# Designing a minibinder for 3-oxoacyl-[acyl-carrier protein] reductase

The surface this binder covers on 3-oxoacyl-[acyl-carrier protein] reductase from Reinekea is the exposed edge of a β-sheet, flanked by helices that offer hydrophobic side chains and scattered charges. The 93-residue binder lays its first strand along that edge and rests a helix on either side.

Target sequence: MNLLREPIDVLLLSNVMRAGVAALVKSLASQLSPYGIRVNNIIPGLIATDRIATLDAARSARSGISIEAHREQVWAQIPAKRYGQPEEFANAATFLLSDAASYINGTGLVVDGGKMKSL

Starting binder: MRIQIVRSDNPDPELVFELLLKAAGKKPGPLRREDDDVVYREAADDPDFDITLQRDPRSGRWVGVLYDGFDRDDPAEAAEVAELRRRILRKAQ

Structure prediction before any mutation:
């Protein structure tokens, strides 16, 4: 991220939006719990979708490097050193839907291989 | 992009939609059904607020994914959201 004033303003706005999402999920969870409804937030990191594959191909071609080299650069920013798989994300979401999560309400589950270092 | 995972033991999907929209401060958009799916659109006051509910036929429970804050006009982002939603809802059956 860029620390110039304008990029700092964009970063601040992004943080405010993230906090707003957390407040929304807490509000939904609190208001809807009496009706037997649980609501939780699930936050994906970089997931190996068709969109990401297309972006990787375009970005590597634009940079003049192999797609493998491009992916190594992206994966370096992820502690797990790889993309998450769509099934890994779906498993986390399905856990939140299951009875195993019956006492989990109004929280956020980050599924990103450790990439997110701040709120 | 905001993805909320909704689990309801309430058997009435229209009530679930009504409660979710009211609690989020949103006006109801058109209802769309696709097989056992019920989809609301926030066409009146928030086109980026989309709720999909699907009934588990074994338990009668409704599960859903609420999307907020993605760029619907970006076809690649919209397709990614749809793909993840389909995987979540299919696995929940």
């Amino acid at each position: 991220m860029n620390l110039l004033r304008e990029p700092i303003d964009v970063l601040l706005l992004s943080n405010v939006m993230r906090a707003g999402v957390a407040a929304l999920v807490k509000s939904l969870a609190s208001q809807l719990s009496p009706y037997g409804i649980r609501v939780n937030n699930i936050i994906p990191g970089l997931i190996a979708t068709d969109r990401i594959a297309t972006l990787d191909a375009a970005r590597s071609a634009r940079s003049g490097i192999s797609i493998e080299a491009h992916r190594e650069q992206v994966w370096a920013q992820i502690p797990a050193k790889r993309y998450g798989q769509p099934e890994e994300f779906a498993n986390a979401a399905t856990f939140l839907l299951s009875d195993a999560a019956s006492y989990i309400n109004g929280t956020g589950l980050v599924v990103d291989g450790g990439k997110m270092k701040s709120l | 992009m905001r993805i909320q995972i909704v689990r309801s033991d309430n058997p009435d999907p229209e009530l679930v939609f009504e409660l979710l929209l009211k609690a989020a401060g949103k006006k109801p958009g058109p209802l769309r059904r696709e097989d056992d799916d019920v989809v609301y659109r926030e066409a009146a006051d928030d086109p980026d607020f989309d709720i999909t509910l699907q009934r588990d036929p074994r338990s009668g429970r409704w599960v859903g994914v609420l999307y907020d804050g993605f760029d619907r006009d970006d076809p690649a982002e919209a397709a990614e959201v749809a793909e993840l939603r389909r995987r979540i809802l299919r696995k929940a059956q």

All structures and binding effects here are a computer model's presumably reasonable guesses, and none has been measured. Each step mutates the parent, meaning the best binder so far.

## The paired strand and the binder's framework

Q: Binder Ile5, in the first strand, forms a backbone hydrogen bond with target Asn40 and lies against Ile42, Ala93, Leu96 and Leu97. Is I5L predicted to outperform the parent?

A: Yes, it outperforms and becomes the new parent. Leucine keeps the same partners while neighboring contacts shift. Branching farther from the backbone may suit this hydrophobic pocket better.

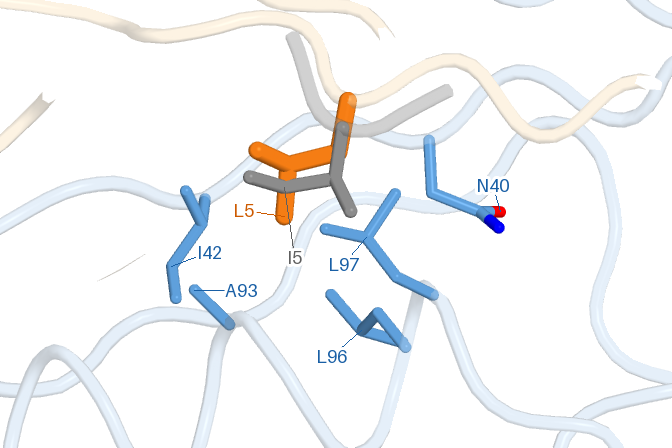
I5L beside target Asn40, Ile42, Ala93, Leu96 and Leu97, with the old side chain gray, the new one orange and target residues blue. Only one of the repeated predictions is pictured each time, with dashes for its possible hydrogen bonds; the description keeps to bonds found in a majority of the models.

Q: Binder Asp9, in a loop, makes a backbone hydrogen bond with target Gly36. Is the D9R variant expected to bind less well than the parent?

A: Yes, less well. The backbone bond survives, but binder Arg87 loses its salt bridge to target Glu87. The local contacts do not explain the decline.

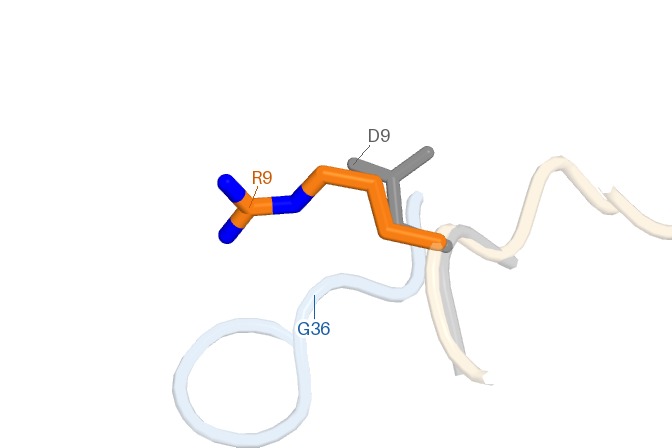
D9R beside target Gly36.

Q: Binder Gln4, in the first strand, hydrogen-bonds to the backbone of target Val21. Is the predicted effect of Q4F on affinity enhancing, neutral or detrimental?

A: Enhancing, and it is carried forward. The ring nestles among target Val21, Leu24, Val25, Leu28, Val39 and Asn41, and binder Ile3 gains a hydrogen bond to target Asn41. Covering this mostly nonpolar patch probably outweighs glutamine's lost bond.

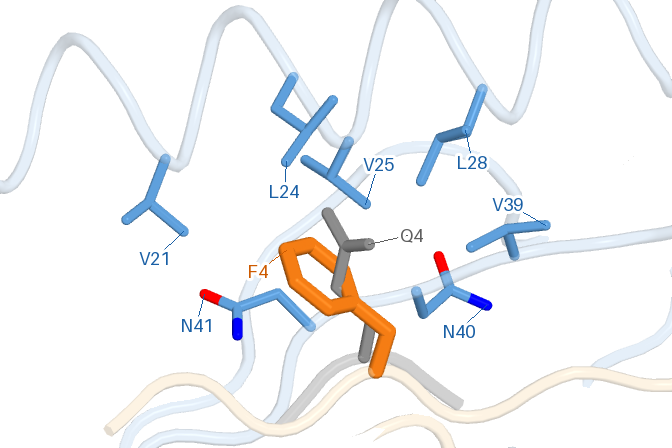
Q4F among target Val21, Leu24, Val25, Leu28, Val39, Asn40 and Asn41.

Q: Binder Met1, at the chain's tip, has no lasting contact with the target. Does M1F outperform the parent in the model?

A: No, it underperforms. Phenylalanine finds no partner either, while binder Phe4 loses target Leu28 and binder Leu84 loses target Pro86. The cost may be indirect.

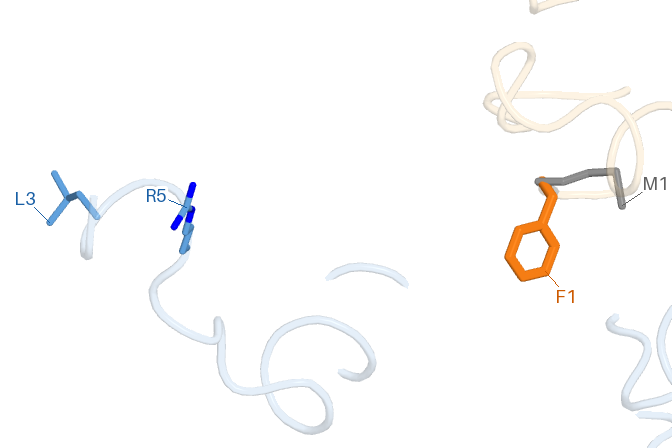
M1F near target Leu3 and Arg5.

Q: Binder Val39, in the third strand, and Asp48, in a loop, both lack steady target contacts. With V39L and D48N together, is predicted binding weaker than the parent's?

A: No, it is stronger, and both mutations join the parent. Neither new residue engages the target, so contacts offer no explanation, and neither mutation can be credited alone.

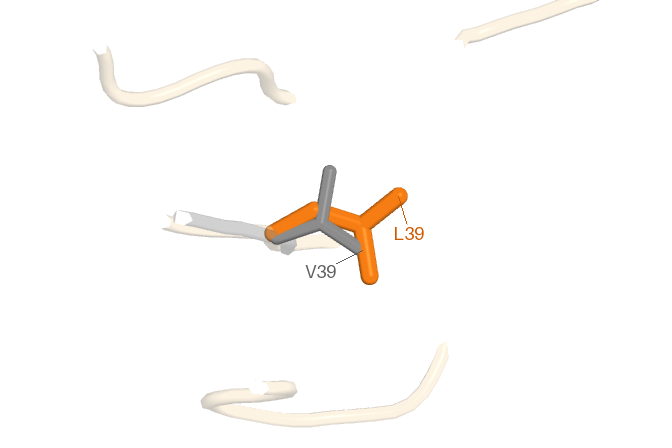
V39L, with no target residue close enough to draw.

## Around the target's arginines

Q: Binder Arg7, in the first strand, pairs its backbone with target Arg38 and lies against that like-charged side chain. It also hydrogen-bonds to the backbone of target Leu97 and forms a salt bridge with Asp99. How would you classify the computed effect of R7Q?

A: Neutral, so the parent stays. Glutamine keeps the backbone pairing and touches Leu97, but gives up the side-chain bonds. Relief from repulsion by Arg38 may offset that loss.

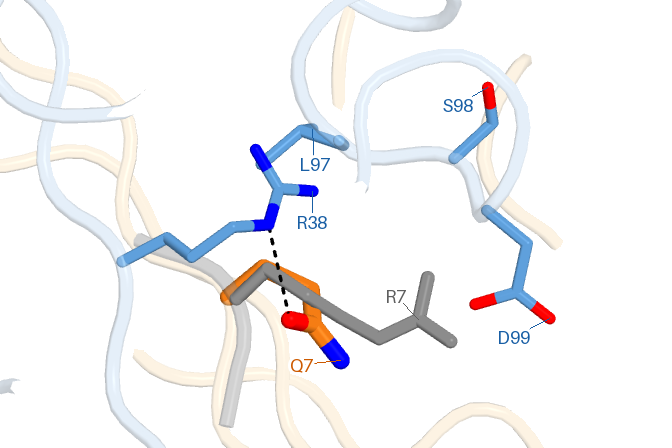
R7Q near target Arg38, Leu97, Ser98 and Asp99.

Q: R7A trims the same arginine, which reaches target Arg38, Leu97 and Asp99, to a methyl group. Is this variant predicted to outperform the parent?

A: No, they perform alike. Alanine also retains the backbone bond and contacts Leu97, suggesting that the main chain matters most here.

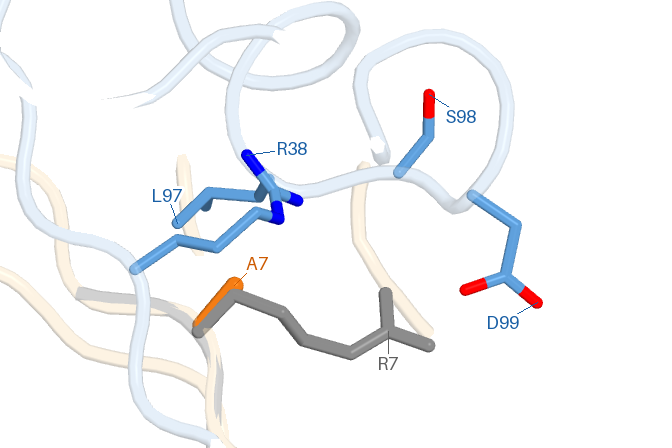
R7A near target Arg38, Leu97, Ser98 and Asp99.

Q: Binder Ala76, in the second helix, rests against target Arg51. Should A76E bind less well, according to the model?

A: No, just as well, and the parent is unchanged. Glutamate touches Arg51 without forming a salt bridge, perhaps because binder Glu80 already supplies one.

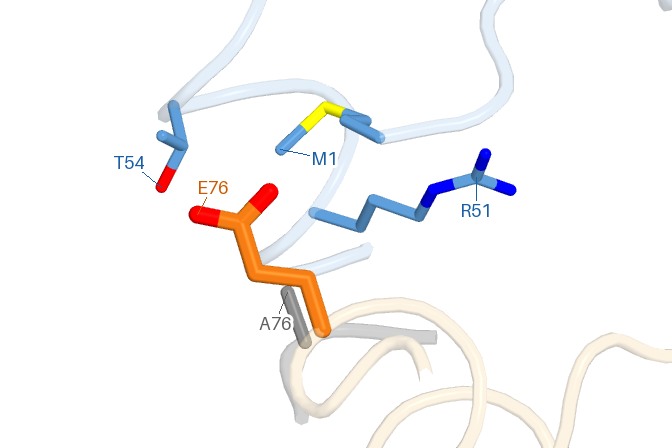
A76E near target Met1, Arg51 and Thr54.

## Against the target's helices

Q: Binder Leu66, in the fifth strand, makes no consistent target contact. Is L66F expected to be enhancing, neutral or detrimental?

A: Detrimental. The new ring reaches target Leu28 and Val39, but binder Phe4 loses its hold on that valine. The two rings probably compete for space.

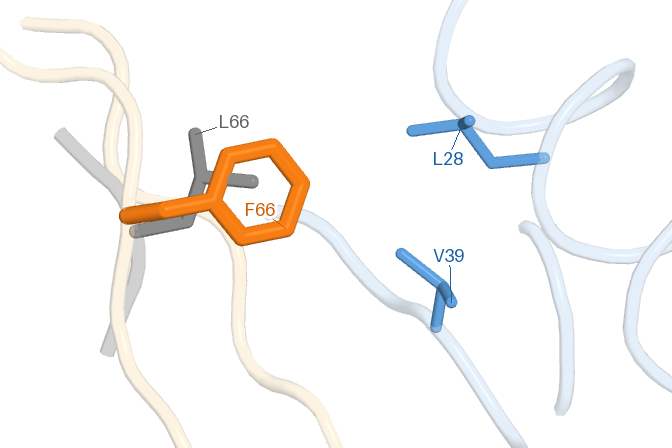
L66F beside target Leu28 and Val39.

Q: Binder Leu19, in the first helix, leans on target Leu32 and Tyr35. Does L19A beat the parent in predicted binding?

A: No, they perform alike, and leucine stays. Alanine retains only Leu32, but binder Leu15 now meets Tyr35, which may compensate.

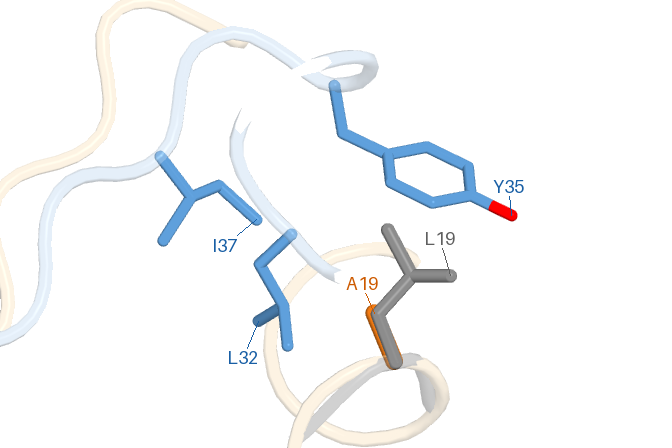
L19A near target Leu32, Tyr35 and Ile37.

Q: In the binder's second helix, Ala76 touches target Arg51, while Lys91 lies along target Ala90 and Thr94, hydrogen-bonds to Asn91 and forms a salt bridge with Glu87. Are A76E and K91E together predicted to weaken binding?

A: Yes, the pair binds less well in the model. Binder Glu76 still touches Arg51, but Glu91 keeps only Ala90, and binder Ile88 loses that alanine. Since A76E alone is neutral, K91E is the likely cause, replacing attraction to Glu87 with a like charge.

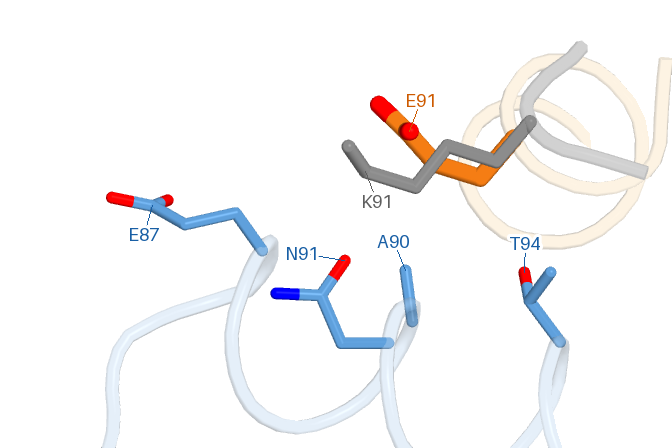
K91E near target Glu87, Ala90, Asn91 and Thr94.

Q: Binder Ala23, in the first helix, only grazes target Leu28, Gln31 and Leu32. Binder Arg61, in the fifth strand, forms a salt bridge with target Asp99. How does the model class A23W with R61Y?

A: Neutral, and neither is kept. Tryptophan settles against Gln31 and Leu32, while tyrosine has no steady partner. The changes could cancel, or both could matter little.

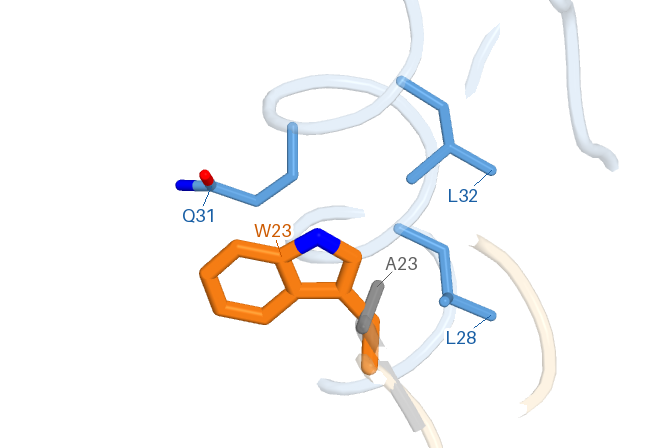
A23W beside target Leu28, Gln31 and Leu32.

Q: In this parent, binder Phe4 contacts target Leu24, Val25, Val39 and Asn41, and binder Arg61 pairs with target Asp99. Are F4Y and R61Y together expected to outperform it?

A: No, they perform alike. Tyr4 keeps those partners and adds Leu28, while Tyr61 loses the salt bridge. The patch appears to accept either aromatic ring.

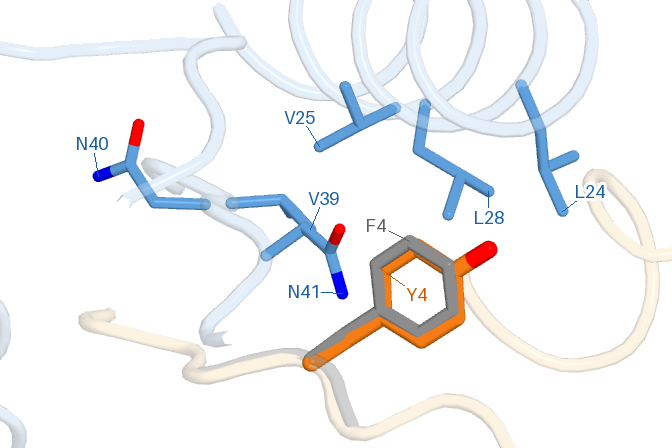
F4Y among target Leu24, Val25, Leu28, Val39, Asn40 and Asn41.

## The rim of the interface

Q: R61Y alone replaces the binder arginine that pairs with target Asp99. Is the variant predicted to bind less well than the parent?

A: No, just as well, though it is not adopted. The salt bridge again disappears and seems dispensable. This suggests that neither A23W nor F4Y was masking a real cost.

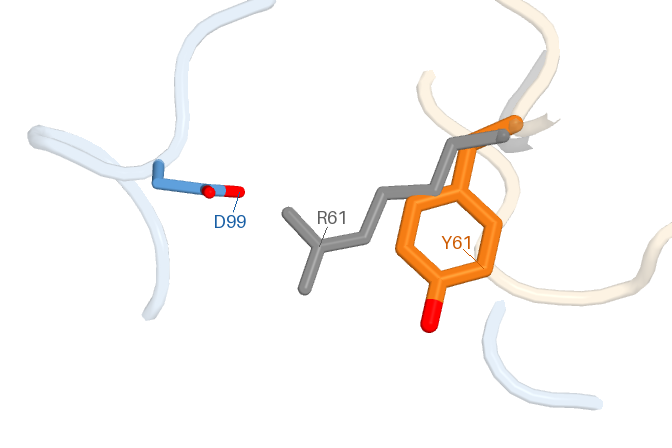
R61Y near target Asp99.

Q: L19S puts a small polar residue where binder Leu19 meets target Leu32 and Tyr35. Is the modelled effect enhancing, neutral or detrimental?

A: Neutral, leaving the parent in place. Serine touches both residues, and binder Leu15 again reaches Tyr35. As with alanine, a large hydrophobic side chain seems unnecessary.

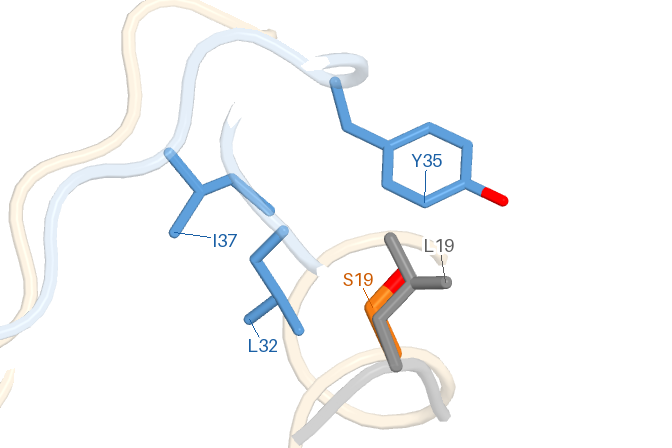
L19S near target Leu32, Tyr35 and Ile37.

Q: Binder Asp56, in the fourth strand, has no regular partner on the target. Is D56R predicted to outperform the parent?

A: No, they perform alike. Arginine also stays clear of the target, which probably explains why reversing the charge matters little.

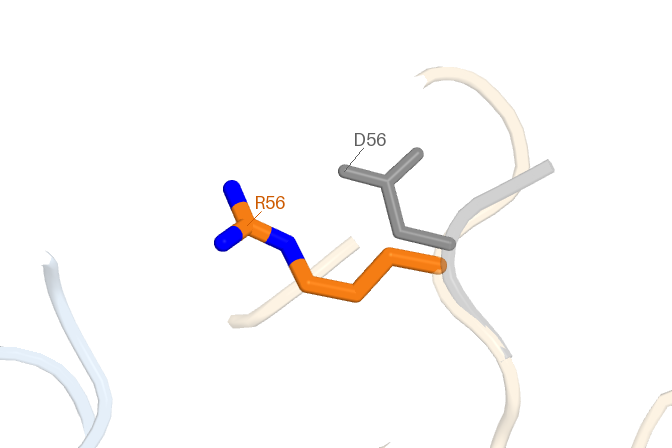
D56R, with no target residue near enough to draw.

Q: Binder Arg87, in the second helix, rests on target Pro86 and forms a salt bridge with target Glu87. Is R87K expected to bind less well?

A: No, just as well, and arginine is retained. Lysine keeps Pro86 but drops the salt bridge, perhaps cheaply because binder Lys91 also pairs with Glu87.

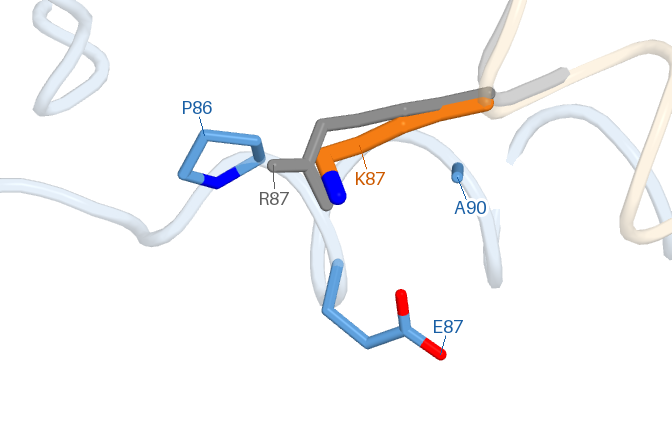
R87K near target Pro86, Glu87 and Ala90.

## What this target wants

The best design carries Q4F, I5L, V39L and D48N. It is predicted to bind far better than the starting binder, with a confidently modelled interface.

Final binder: MRIFLVRSDNPDPELVFELLLKAAGKKPGPLRREDDDVLYREAADDPNFDITLQRDPRSGRWVGVLYDGFDRDDPAEAAEVAELRRRILRKAQ

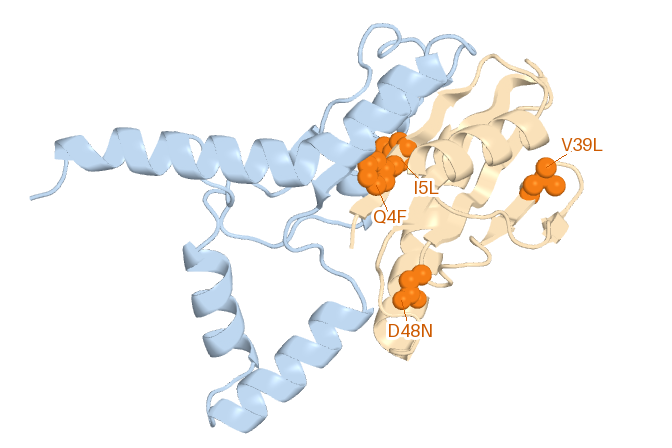
The whole final complex, with the target pale blue, the binder pale orange and side chains that differ from the start as orange spheres.

The predictions favor a strand whose backbone, at binder positions 3, 5, 7 and 9, pairs with target Ile42, Asn40, Arg38 and Gly36. On one face, they favor an aromatic ring at position 4, against target Leu24, Val25 and Val39. On the other, they prefer leucine to isoleucine at position 5, among target Ile42, Ala93, Leu96 and Leu97.

Along the second helix, the predictions support keeping binder Lys91 near target Glu87 and Asn91. Binder Glu80 at target Arg51, and Leu84 and Ile88 over target Phe89, Ala90 and Ala93, also contribute contacts but are untested. Binder Leu39 and Asn48 are favored as a pair, for unclear reasons.

Binder positions 7, 19, 23, 56, 61, 76 and 87 tolerate the substitutions tried, and the salt bridges from 7, 61 and 87 each appear expendable. The predictions argue against a ring at 66 that crowds Phe4, phenylalanine at 1, arginine at 9 and, most likely, a negative charge at 91.